Reading the interface between a minibinder and CbiX

The binder covers a largely hydrophobic surface of the bacterial cobalamin biosynthesis protein CbiX, formed by several strands and bordered by helices and loops. The binder itself has 79 residues and four helices. All structures and changes in binding described here come from computation, not measurement.

Target sequence: MDVRRFLKGMDKNQNAAVLIVGHGSTVNPDSSAPTWIHAREIQGRKIFGDVRCAFWKEEPSLRDARFFFDDKTIRKVFVVPNFISEGYFTQAVIPRELELKGPVTTRANGQISNQWATTRL

Starting binder: MSRPPPTVVENMLVIIALAALSDSEDSKEILRERLEMLREWREEGEGPRVVEAVKSVFGIEVEDIDELIEAVERLIERR

Computed backbone of the complex, before any changes:
């Protein structure tokens, strides 16, 4: 089977969202463009109820992302890095800014799951 | 080693799927990293939970984790 078929399905997780997180850059704002293109592509496949982006060094911020899914029917948020990420970014910055308490954090309107890169450098 | 929560397994599959659609230089390295994690989970006996997560997130039936691992290997090789 072809892994790209995972994103050809229809309507399998409308109560789930994907939050694509990136480092961002105050110097080169074009650094986030591939992330936005990627998010638009995934959203257009209609597998998830929502696909959003947030960044450490650009807007929208990781701190703002805490509120992206308030008052929605989203029960689960997959936090996904958009590129090869440093251990500090994935292990310290993302959980701090998103207020994550471990690999799974439960919020009032859903559960947020985290995947950490353990061998990236 | 503690067992990953089901939602963490699901999250890893979403990362694989996003990397599979990307044509960035980083996508190949992302897939390699996640392939290593799939192999580790296979060795730890977590294969059935990965298969269930593929069905849960994407609605796709795979026979076993080896089918997924081989598919990721082929994807990496073609890049």
């Amino acid at each position: 089977m072809d892994v790209r078929r995972f994103l050809k399905g229809m309507d399998k997780n409308q109560n789930a969202a994907v939050l694509i997180v990136g480092h961002g850059s105050t110097v080169n704002p074009d650094s986030s463009a591939p992330t936005w293109i990627h998010a638009r592509e995934i959203q257009g496949r209609k597998i998830f109820g929502d696909v959003r982006c947030a960044f450490w060094k650009e807007e929208p911020s990781l701190r703002d992302a805490r509120f992206f899914f308030d008052d929605k029917t989203i029960r689960k948020v997959f936090v996904v890095p958009n590129f090869i990420s440093e251990g500090y970014f994935t292990q310290a910055v993302i959980p701090r800014e998103l207020e994550l308490k471990g690999p799974v954090t439960t919020r009032a309107n859903g559960q947020i799951s985290n995947q950490w890169a353990t061998t990236r450098l | 080693m503690s067992r990953p929560p089901p939602t963490v397994v699901e999250n890893m599959l979403v990362i694989i799927a996003l990397a599979a659609l990307s044509d960035s230089e980083d996508s190949k390295e992302i897939l390699r990293e996640r392939l290593e994690m799939l192999r580790e989970w296979r060795e730890e006996g977590e294969g059935p939970r990965v298969v269930e997560a593929v069905k849960s997130v994407f609605g796709i039936e795979v026979e076993d984790i080896d089918e997924l691992i081989e598919a990721v290997e082929r994807l990496i090789e073609r890049r």

The binder's first helix lays V14, I15 and L18 across target residues that include I20, F78 and V80, while its fourth helix lies by the target's N-terminus. Each candidate is made from the incumbent, the best design so far. Replacements are always in the binder, and the partners they touch belong to the target.

Judged against the starting design, V14->A + D26->G + R34->K + A71->I confers diminished predicted binding. Alanine 14 keeps the target's F48 and F78 but no longer reaches V18 or V80, and the binder shifts. Lost hydrophobic packing may outweigh the new contacts of K34 with target T119 and I71 with target F6.

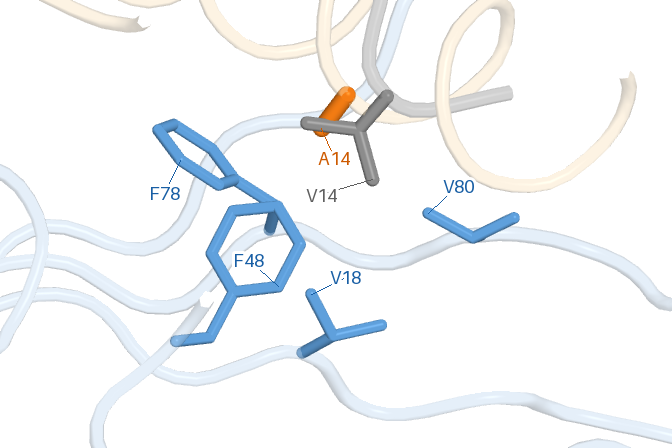
V14->A is shown with the old side chain gray, the new one orange, and target V18, F48, F78 and V80 blue. Here and below, any dashes link polar atoms that lie close in one sampled model; some don't hold up in repeat predictions, and the text doesn't count them.

I15->V + S22->D + E29->D + F58->L is expected to weaken binding. The shorter V15 loses target P81, and L58 gives up packing against F6 while gaining a backbone hydrogen bond with D11. The binder shifts here too, and the smaller side chains plausibly fill the interface less well.

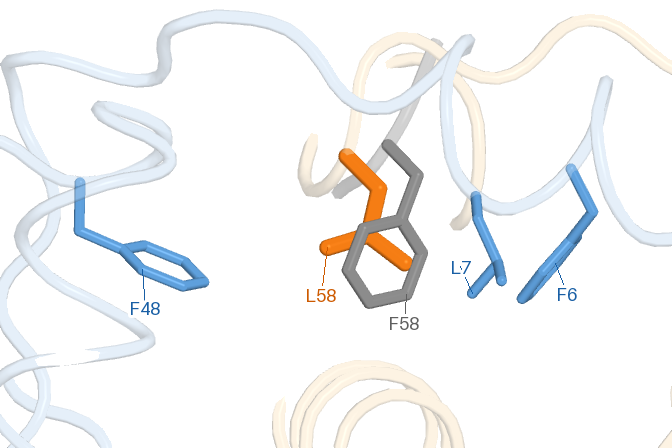
F58->L is shown beside target F6, L7 and F48.

For the T7->L + E33->D + R78->L candidate, predicted binding strength grows, and it becomes the incumbent. Where threonine only grazed the surface, leucine 7 rests against target K76, F78, V104, Q115 and A117. D33 forms a salt bridge with target R120, and L78 removes a positive charge near target R4. Any of these could contribute.

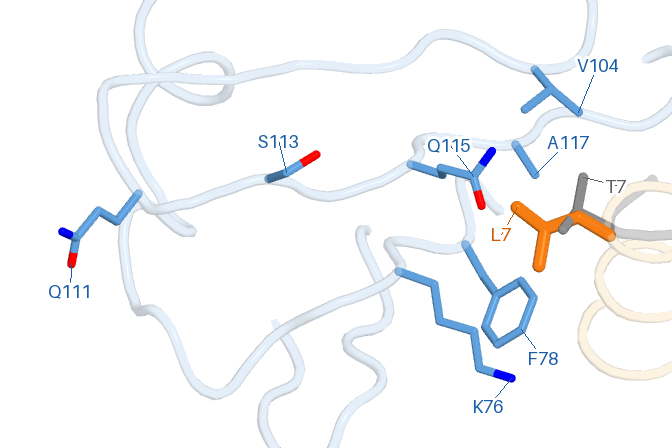
T7->L is shown among target K76, F78, V104, Q115 and A117.

Against the new incumbent, N11->K + R34->Y + M37->L greatly diminishes modelled binding. Lysine 11 lacks the asparagine's hydrogen bonds to the target's V79 backbone and T119. In the second helix, Y34 and L37 largely let go of target T119 and R120, and the binder shifts, suggesting a loosened hold on the target's C-terminal tail.

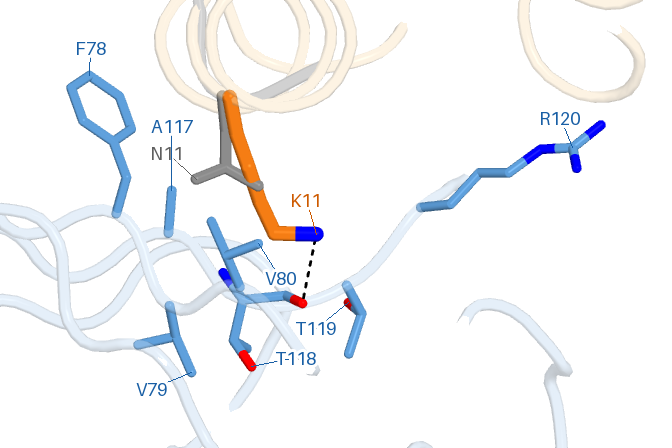
N11->K is shown with target F78, V79, A117 and T119.

V57->T + F58->D + A71->W is expected to weaken binding. T57 and D58 both touch target M10, but a backbone hydrogen bond to N13 and the aromatic packing against F6 and L7 disappear. A carboxylate probably suits this greasy patch poorly, even though W71 gains contacts nearby.

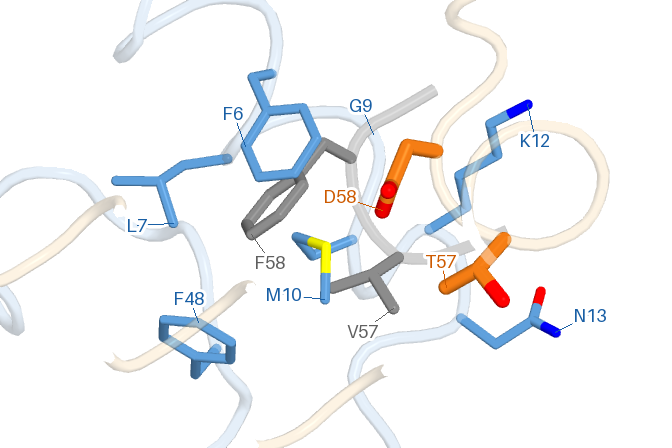
F58->D + V57->T is shown near target F6, L7, M10 and N13.

With L7->P + V8->L + A20->T + E67->Q, computed binding strength shrinks sharply. Of leucine 7's partners, proline retains only target V104, and position 8 loses its packing and backbone hydrogen bond with target T119. Proline offers less reach and no backbone amide hydrogen, which may alter how the start of this helix sits.

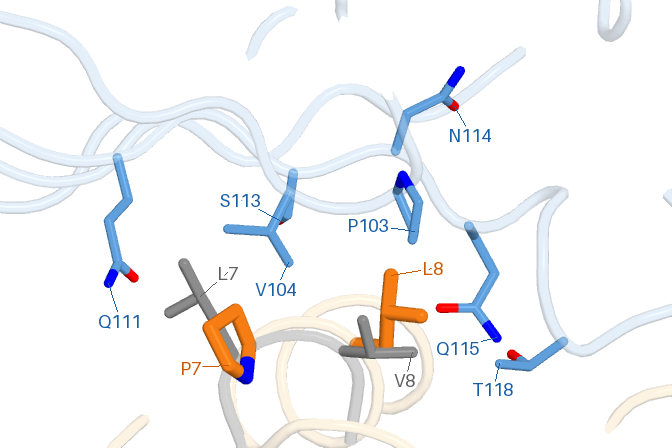
L7->P + V8->L is shown beside target P103, V104 and Q115.

Relative to the incumbent, L7->Q + E10->L + E67->L gives much poorer predicted binding. The binder cannot be placed reliably, so only the old contacts offer clues. Glutamine makes a well-packed hydrophobic position polar, and leucine cannot reproduce the salt bridge from E10 to target K76.

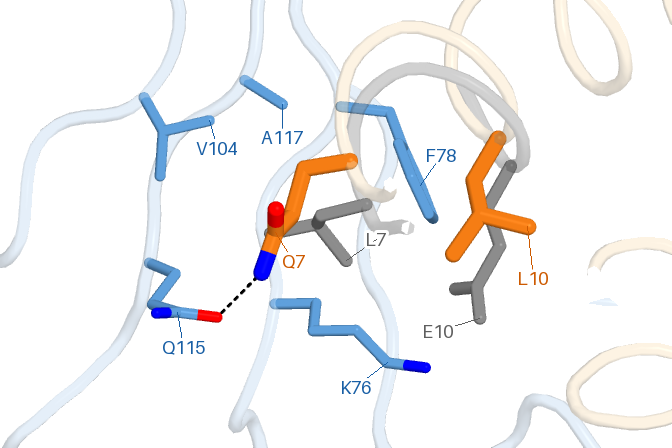
L7->Q + E10->L is shown with target K76, F78 and V104.

A17->I + I60->Y + V62->W + L75->Y is expected to weaken binding. Although larger, I17 and Y60 both lose their packing against target F6. W62 reaches F6 instead, and Y75 meets target D2 and R4. The extra bulk seems to redistribute contacts around the target's N-terminal helix without improving the fit.

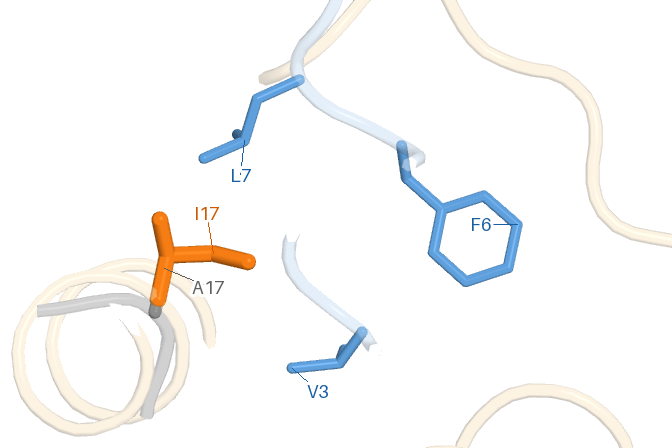
A17->I is shown facing target V3, F6 and L7.

For L7->E + L18->E + V72->A, predicted binding strength falls steeply, and no dependable bound arrangement emerges. In the incumbent, L18 nestles against target I20, I42 and V80, whereas V72 hardly meets the target. Burying charge is costly, so the glutamates replacing the packed leucines are the likeliest causes.

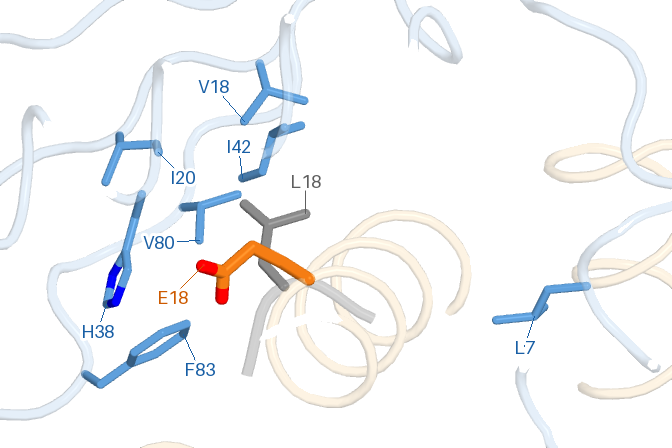
L18->E is shown among target I20, H38, I42 and V80.

Judged against the incumbent, P5->A + S22->Q + E29->D + A71->Q confers essentially no change in predicted binding and is not carried forward. Q22 gains a hydrogen bond to target N82, and Q71 to the backbone of M1. Meanwhile A5 slips from target V104, and binder V8 and N11 lose hydrogen bonds to T119. Gains and losses may cancel.

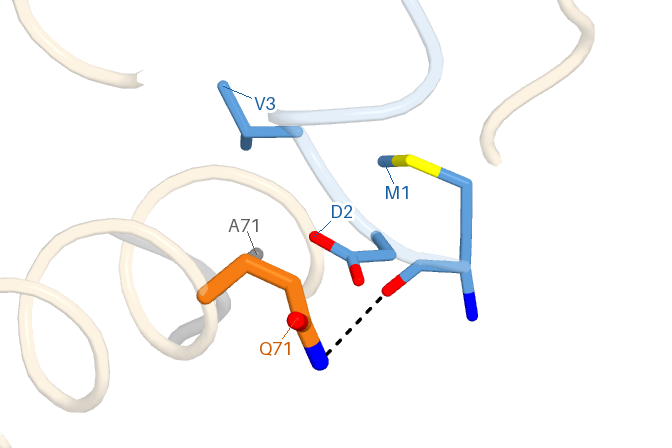
A71->Q is shown beside target M1, D2 and V3.

V8->T + N11->Q + V14->F + I30->A is expected to weaken binding severely, leaving the binder's placement uncertain. Glutamine may be too long to repeat the hydrogen bonds of N11, and phenylalanine may crowd target F48 and F78. Alanine also removes most of the side chain that lay against target F83 and I84.

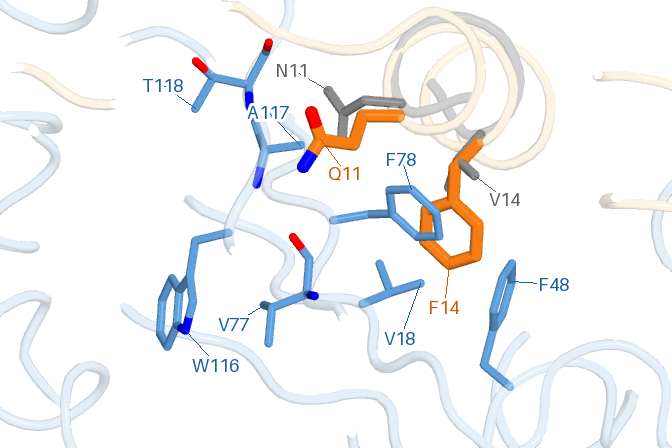
N11->Q + V14->F is laid onto the earlier design's pose, near target V18, F48, F78 and A117.

For the N11->V + D33->S + R34->L candidate, modelled binding strength drops a long way, again without a trustworthy complex. Valine and leucine cannot supply the side-chain hydrogen bonding of N11 and R34, and serine cannot form a salt bridge with target R120. The polar attachment to the target's tail probably suffers.

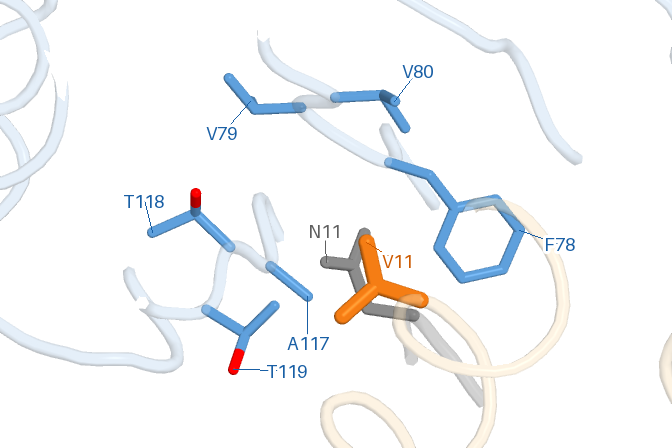
N11->V is shown with target F78, V79, T118 and T119.

Compared with the incumbent, S24->Q + D26->G + A71->I confers improved predicted binding and takes its place. Loop residue 24, previously without a steady partner, now lies against target P34 and F83 and hydrogen-bonds to the P34 backbone. G26 mostly releases F83, I71 adds target F6, and the binder shifts. The latter two replacements also appeared in the first candidate, so their company evidently matters.

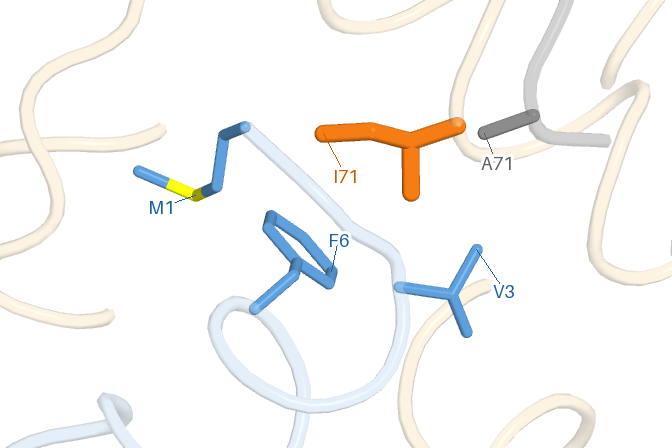
A71->I is shown next to target M1, V3 and F6.

M12->V + S27->A + E29->R + R34->K is expected to improve binding, and this candidate becomes the incumbent. R29 hydrogen-bonds to the backbone of target F83. Where arginine 34 had only brushed the tail, lysine bonds to the backbones of R120 and L121 and leans on L121. Backbone oxygens suit such long, positive donors, which may explain the gain, since contacts at positions 12 and 27 stay the same.

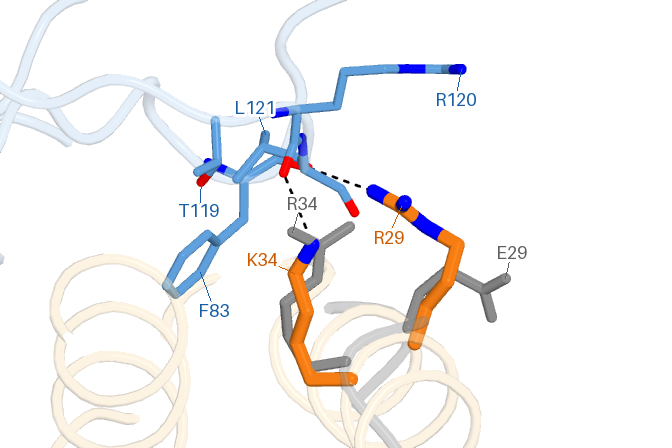
R34->K + E29->R is shown with target F83, T119, R120 and L121.

With V8->I + A19->W + V54->F, predicted binding strength shrinks greatly. Every replacement adds bulk, and V8 already touched target P103 and T119, while A19 sat against F83. Crowding is plausible, but there is no reliable structure to confirm it.

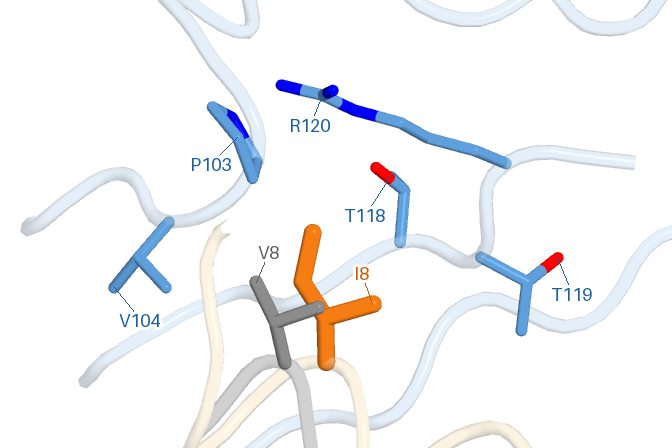
V8->I is shown near target P103, V104 and T119.

Judged against the incumbent, E10->D + N11->F + S22->D confers far weaker computed binding. The shorter D10 loses the salt bridge to target K76, and D22 brings negative charge close to target E41. F11 touches more of the target than asparagine did but forfeits the hydrogen bonds to V79 and T119. Broader contact apparently cannot offset the poorer polar pairing.

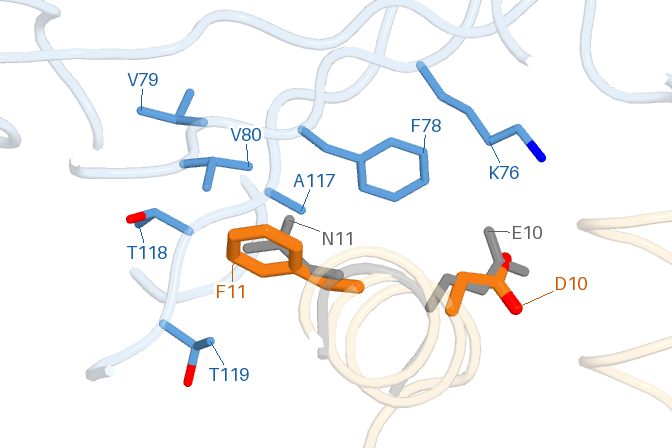
N11->F + E10->D is shown with target K76, F78, V79 and T119.

The best design overall carries T7->L + M12->V + S24->Q + D26->G + S27->A + E29->R + E33->D + R34->K + A71->I + R78->L. It is predicted to bind far better than the start, with a confidently modelled interface.

Final binder: MSRPPPLVVENVLVIIALAALSDQEGAKRILRDKLEMLREWREEGEGPRVVEAVKSVFGIEVEDIDELIEIVERLIELR

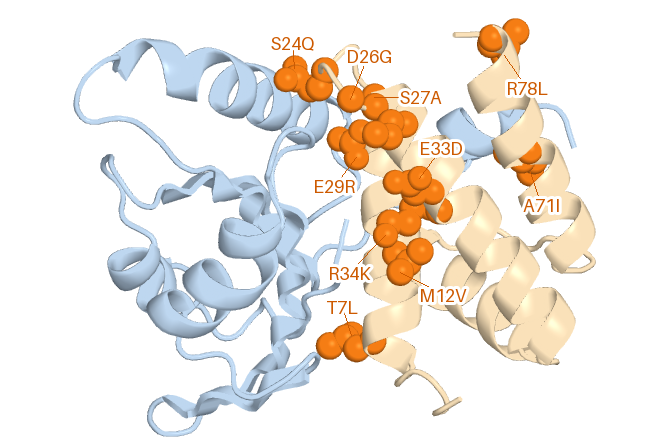
The final complex shows the target in pale blue and the binder in pale orange, with side chains that differ from the start as orange spheres.

The predictions favor a first helix with well-fitted aliphatic side chains: L7 against target F78 and V104, V14 against F48 and F78, I15 against V80, and L18 against I20 and I42. Among these sit polar groups of suitable length, with E10 reaching target K76 and N11 bonding to the V79 backbone and T119. Every candidate that replaces N11, or removes the leucine at position 7, fares far worse.

Around this core, the predictions favor glutamine at 24 near target P34 and F83, positive hydrogen-bond donors at 29 and 34 facing loop backbones, and hydrophobic residues at 58, 60 and 71 along the target's N-terminal region. They disfavor charge at 7, 18 or 58, proline at 7, smaller side chains at 14 and 15, and added bulk at 8, 14, 17 and 19. Because the replacements always come in groups, each of these single-position preferences remains an inference.